Engineer: The target is the peptide transporter permease SapC from Streptomyces.

Target sequence: MVKIGSLGLWAVAAVGVWHVTQTAKQHRQRVAIDTQIIVQELVQSQEEFPECREMWSVHESLPEDERRLMLHCNRWVNLWALEFRVGVMSQNSLRVHLKDFMRRSAGLLYWERVSQHRDDDARDKVDREFNRIANQAYADSAGPLNSI

Starting binder: SDLDDQIAAVELLIEIVKSMKQTVRDDYPILIDLIREEVEANGGENAEEAEEEEERVRERYIREDNELQAKLDALREILADLRRRRDEEDAANN

Folding the sequences together gives this model.
């Protein structure tokens, strides 16, 4: 059974070390290249594990498939958090991505599991602003319109 | 300068490693919650197996977090050295 996501993050770290020895002149372009590599690994995971493709749709899943799906969601969210922190992703773009993410049951379930933990882990204003935007996207999708 | 570029690159890599650590920290409660929900759904019949699985998840979390912390510590030492060399270079050019 192949581990999802960890290979992508390791590949980004290796590319970053290579870039240190090669010297990039434009910080923003380097950041965009490194995050693109993470995106490519996440897309490859979706090709390898069909249940991860289903993050963008709703399906019944086996317990092992649910674990893979939740961990896959976690990798996407932490990619967006990194992109937001380093300036590759604007606040408006983040809002759109998180809104789309929270419209899926997988996204809602994911955020329900981690939101308190991420609030406890927040280290600075950037973490708190990311969490605020995610909490708002969650509330918009799971709010009064979905109550009894 | 070349040192400024190297410093910025290492600062970015530090942020990437910190992001990986957060991913590992988030993975842990996700997996623990899912294991416990499966036991509750089964009326508690496989609780001993679930406890063993929770221990494996904890051991993996500790191992992965320690590995990432070691990488972070090494990157911070590299950054400190680069900053010292930049400060020496700036002083020599004054």
């Amino acid at each position: 059974m192949v581990k999802i996501g960890s290979l992508g993050l390791w590949a980004v770290a290796a590319v970053g070390v290579w870039h240190v020895t090669q010297t990039a002149k434009q910080h923003r372009q380097r950041v965009a290249i490194d995050t693109q590599i993470i995106v490519q690994e996440l897309v490859q995971s979706q090709e390898e594990f069909p249940e991860c493709r289903e993050m963008w749709s709703v399906h019944e899943s086996l317990p092992e498939d649910e674990r893979r799906l939740m961990l896959h969601c976690n990798r996407w969210v932490n990619l967006w958090a990194l992109e937001f922190r380093v300036g590759v992703m604007s606040q408006n773009s983040l809002r759109v991505h998180l809104k789309d993410f929270m419209r899926r049951s997988a996204g809602l379930l994911y955020w329900e599991r981690v939101s308190q933990h991420r609030d406890d882990d927040a280290r600075d204003k950037v973490d708190r602003e990311f969490n605020r935007i995610a909490n708002q996207a969650y509330a918009d999708s799971a709010g009064p319109l979905n109550s009894i | 300068s070349d040192l400024d570029d190297q410093i910025a690159a290492v600062e970015l890599l530090i942020e990437i490693v910190k992001s990986m650590k957060q991913t590992v920290r988030d993975d842990y409660p996700i997996l623990i919650d899912l294991i416990r929900e499966e036991v509750e759904a089964n009326g508690g019949e496989n609780a001993e197996e679930a406890e063993e699985e929770e221990e494996r998840v904890r051991e993996r979390y500790i191992r992965e977090d320690n590995e990432l912390q070691a990488k972070l510590d090494a990157l911070r030492e590299i950054l400190a050295d680069l900053r010292r060399r930049r400060d020496e270079e700036d002083a020599a050019n004054n």

Analyst: All structures and binding changes here come from a computational model, not from measurement.

Engineer: Binder E67, in helix 2, makes no lasting contact with the target. Assume E67F is introduced. Is binding predicted to drop?

Analyst: Yes, it is predicted to drop. Phenylalanine finds no partner either, and binder A9, L13 and M20 lose contact with target V20, A13 and L9. Any effect is presumably indirect.

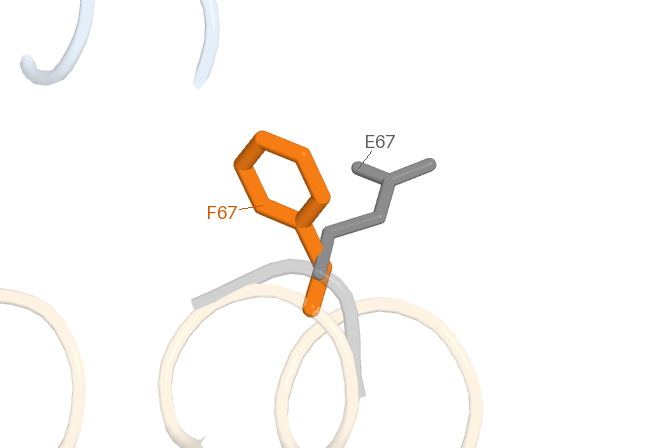
E67F, with no target residue near enough to draw; close-ups show the old side chain in gray, the new in orange and target residues in blue. In every panel, a dashed line is a polar contact in that particular model; the text follows the consensus of the predictions, so the two can differ.

Engineer: Binder I16, in helix 1, rests against target V12. Does I16V lose or gain affinity relative to the running best?

Analyst: Neither, by prediction. The shorter valine leaves V12 and only grazes target L82, while binder D5 gains a hydrogen bond to the target's T23 backbone. The extra carbon seems dispensable, but the running best stays.

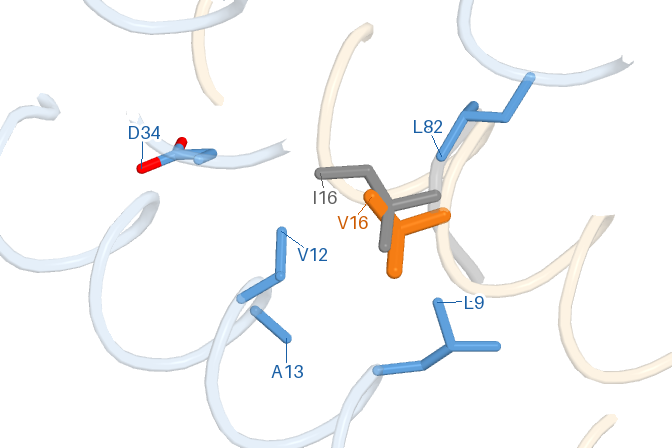
I16V with target L9, V12, A13, D34 and L82.

Engineer: Binder D27, in helix 1, touches target L71, hydrogen-bonds to N74 and forms a salt bridge with R75. Is D27Q favourable for binding?

Analyst: No, it is predicted to be unfavourable. Glutamine keeps L71 but loses both polar links, and the binder shifts. A short, negatively charged side chain probably anchors this spot in a way the longer, neutral amide cannot.

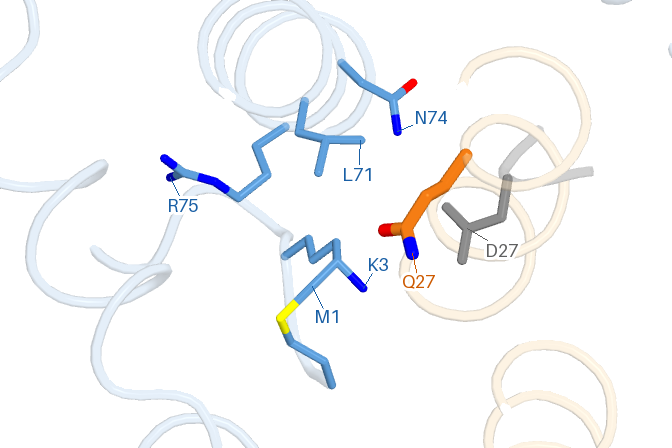
D27Q with target L71, N74 and R75.

Engineer: Neighbouring binder D26 touches target N74, hydrogen-bonds to N78 and pairs with R118, while lying near the like-charged D121. With D26A, would binding suffer?

Analyst: Yes, the model says it would. Alanine only brushes target N74 and H117, and binder S19 and Q22 lose their hydrogen bonds too. A methyl group likely offers too little to make up for the aspartate's interactions.

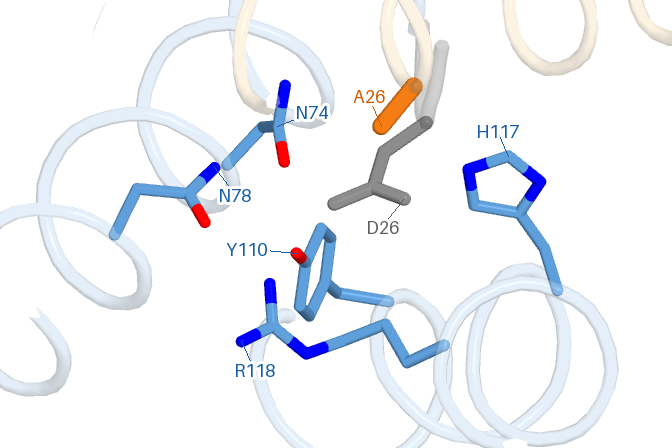
D26A with target N74, N78, H117 and R118.

Engineer: Binder L34, further along helix 1, lies against target E66, R67, M70 and R113. Give me a call on L34D: keep, cut or indifferent?

Analyst: Cut; predicted binding worsens. Aspartate forms a salt bridge with target R67 but gives up the other neighbours, and binder E38 loses its own bridge to R67. The new charge pair apparently cannot repay the lost hydrophobic packing.

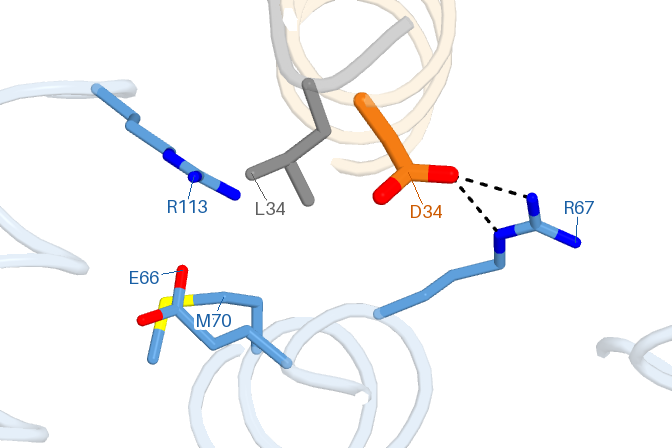
L34D with target E66, R67, M70 and R113.

Engineer: Binder S19, in helix 1, hydrogen-bonds to the backbone of target N78 and touches L82. Should S19L bind worse than the running best?

Analyst: Yes, far worse in the prediction. Leucine still meets L82 but cannot make the hydrogen bond, and binder A9 and L13 lose contacts. Serine's small size may matter as much as its hydroxyl so near the target backbone.

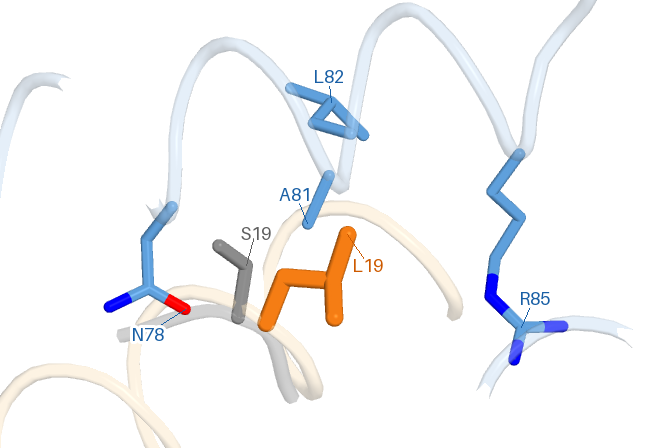
S19L with target N78, A81, L82 and R85.

Engineer: Back to binder D26, with its links to target N74, N78 and R118 and its proximity to D121. Assume D26L is introduced. Is binding predicted to drop?

Analyst: No, it is predicted to rise, and this design becomes the running best. Leucine nestles against target H117 and R118, and binder T23 picks up a hydrogen bond to N78, though a few contacts elsewhere go. Both alanine and leucine remove the repulsion from D121, so the difference is probably that leucine also fills the space.

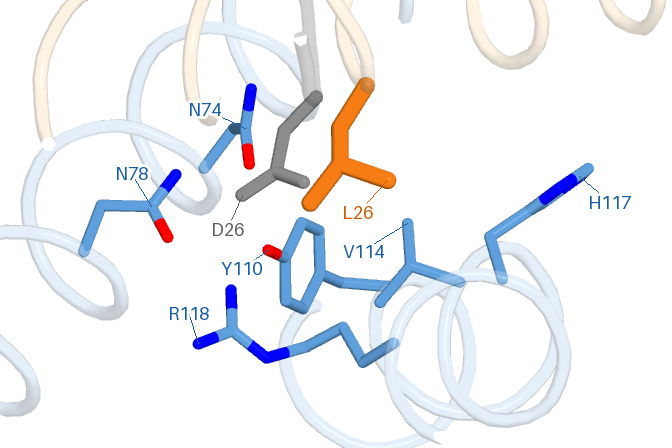
D26L with target N74, N78, V114, H117 and R118.

Engineer: Binder R63, in helix 2, has no stable target partner. Does R63K lose or gain affinity against the running best, which now carries L26?

Analyst: Predicted affinity is about the same, so R63 stays. Lysine keeps the charge and likewise makes no lasting contact, which probably explains the indifference.

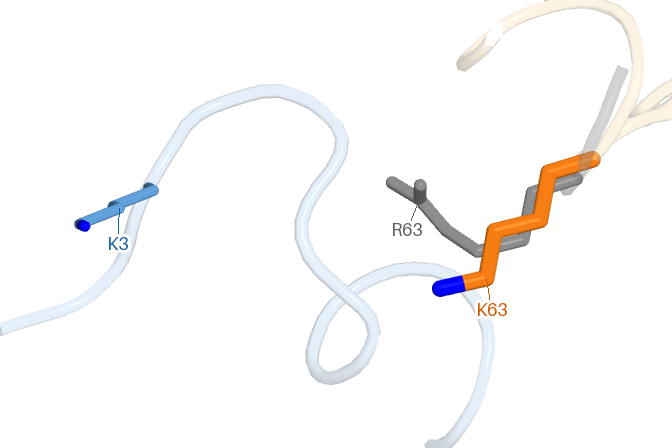
R63K with target K3.

Engineer: Binder L26 sits against target H117 and R118. Is L26R favourable for binding?

Analyst: No, the prediction is unfavourable. The binder adopts a different pose, with the arginine near the like-charged target R75. A positive charge likely fits poorly in a region already holding R75 and R118.

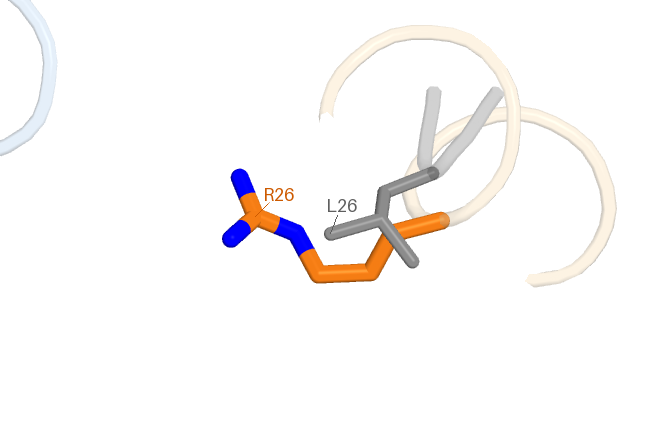
L26R with the designs superimposed and no target residue near enough to draw.

Engineer: Binder T23, in helix 1, touches target R75 and hydrogen-bonds to N78 and, through its backbone, to N74. With T23A, would binding suffer?

Analyst: Yes, it is expected to. The backbone bond survives and alanine touches N78, but the hydrogen bond to N78 and the R75 contact disappear. Threonine's side chain appears to contribute both polar bonding and fit.

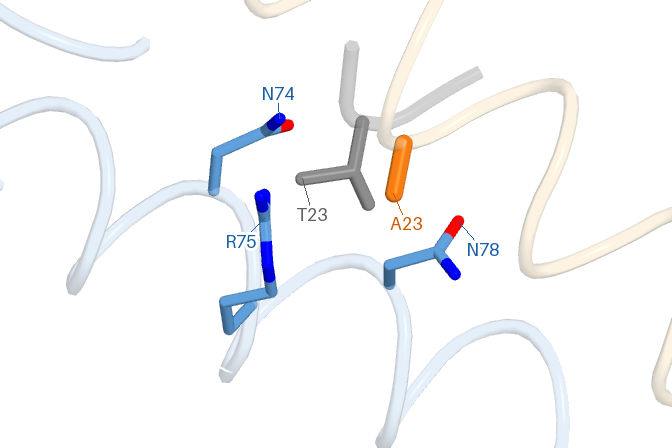
T23A with target N74, R75 and N78.

Engineer: Binder A8, early in helix 1, just grazes target H27. Your call on A8G: keep, cut or indifferent?

Analyst: Indifferent; predicted binding is flat, and A8 stays. Glycine grazes H27 too, suggesting the methyl group adds little at the interface.

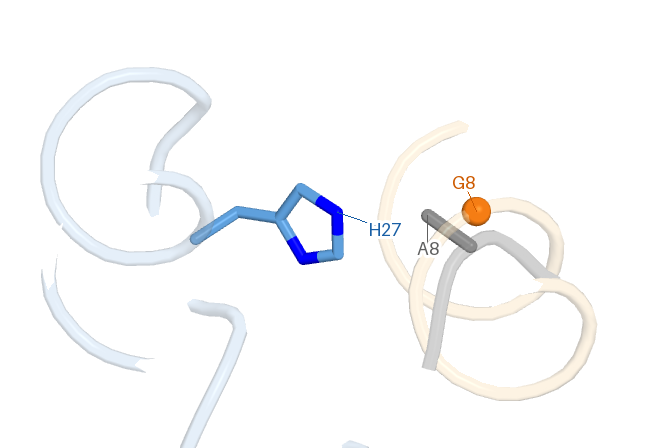
A8G with target H27.

Engineer: Binder D27 still engages target L71, N74 and R75. Should D27F bind worse than the running best?

Analyst: Yes, it is predicted to bind far worse. The model cannot place this design reliably, so its contacts are unknown. Like glutamine, phenylalanine removes the charge that pairs with R75, and its ring may also crowd the site.

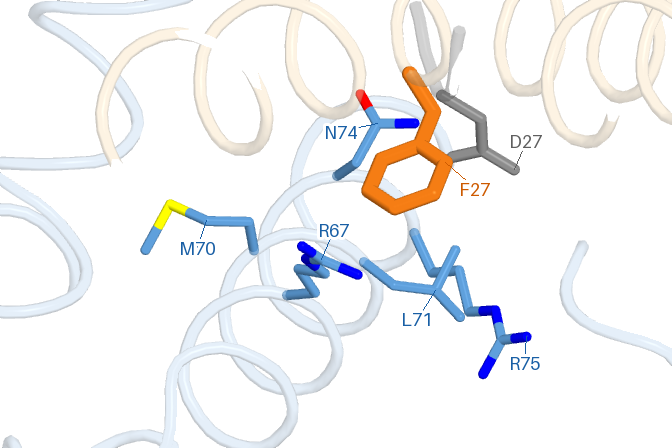
D27F with target R67, M70, L71, N74 and R75.

Engineer: Binder I35, in helix 1, has only a glancing contact with target R67. Assume I35K is introduced. Is binding predicted to drop?

Analyst: Yes, it is predicted to drop sharply. Lysine holds no target contact, and binder E53 loses its salt bridge to R67. Added positive charge near R67, or disturbed packing between the binder's helices, could be responsible, but the contacts alone don't explain so large a loss.

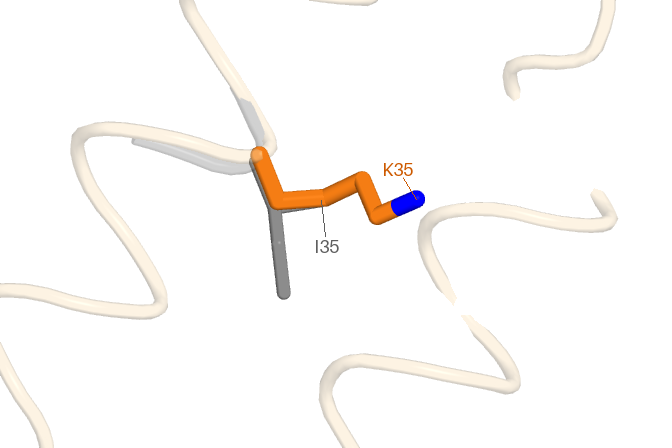
I35K with the designs superimposed and no target residue near enough to draw.

Engineer: Binder L34 remains among target E66, R67, M70 and R113. Does L34Y lose or gain affinity?

Analyst: It loses a great deal of predicted affinity, and no trustworthy binding arrangement emerges. Tyrosine may be too bulky. Together with the aspartate result, this suggests the site prefers a medium-sized aliphatic side chain.

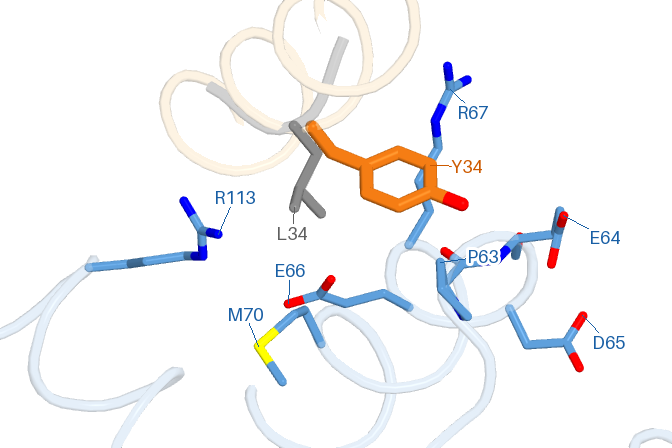
L34Y with the designs superimposed, showing target E66, R67, M70 and R113.

Engineer: Binder M20, in helix 1, contacts target L9 in the running best. Is M20I favourable for binding?

Analyst: Yes, it is predicted to be favourable, and it is carried forward. Isoleucine keeps the L9 contact, binder D5 now meets target A24, and binder R60 no longer sits near the like-charged target R75. A stiffer, branched hydrophobe may seat the helix better, though the local contacts don't settle it.

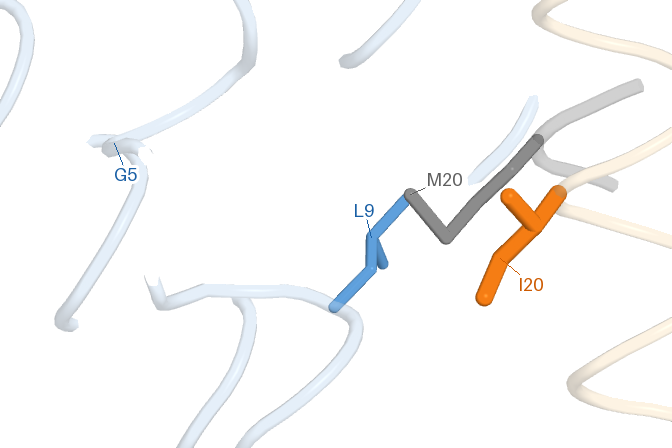
M20I with target G5 and L9.

Engineer: Which design is best overall?

Analyst: The one combining D26L and M20I. It is predicted to bind far better than the start, with a confidently modelled interface.

Final binder: SDLDDQIAAVELLIEIVKSIKQTVRLDYPILIDLIREEVEANGGENAEEAEEEEERVRERYIREDNELQAKLDALREILADLRRRRDEEDAANN

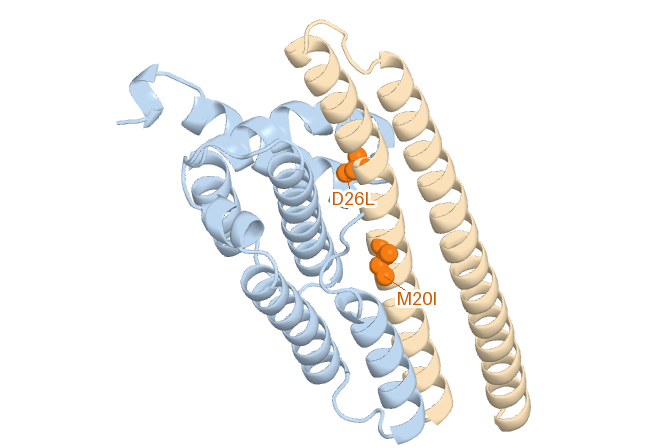
The final complex, with the target pale blue, the binder pale orange and the replaced side chains as orange spheres.

Engineer: What does this target want from a binder?

Analyst: The predictions favour an interface carried mainly by binder helix 1, with medium-sized hydrophobes at key spots: I20 against target L9, L26 against H117 and R118, and L34 against R67, M70 and R113. Among these, they favour compact polar residues: binder S19 beside target L82, T23 bonding to N78, and D27 engaging N74 and R75.

Binder L13, I30 and L31 add packing, and E15, E37, E38 and E53 pair with target arginines, though these positions are untested. Binder positions 8, 16 and 63 tolerate the conservative replacements tried.

The predictions argue against positive charge at binder 26 or 35, alanine at 23 or 26, leucine at 19, losing the aspartate at 27, aspartate or tyrosine at 34, and phenylalanine at 67.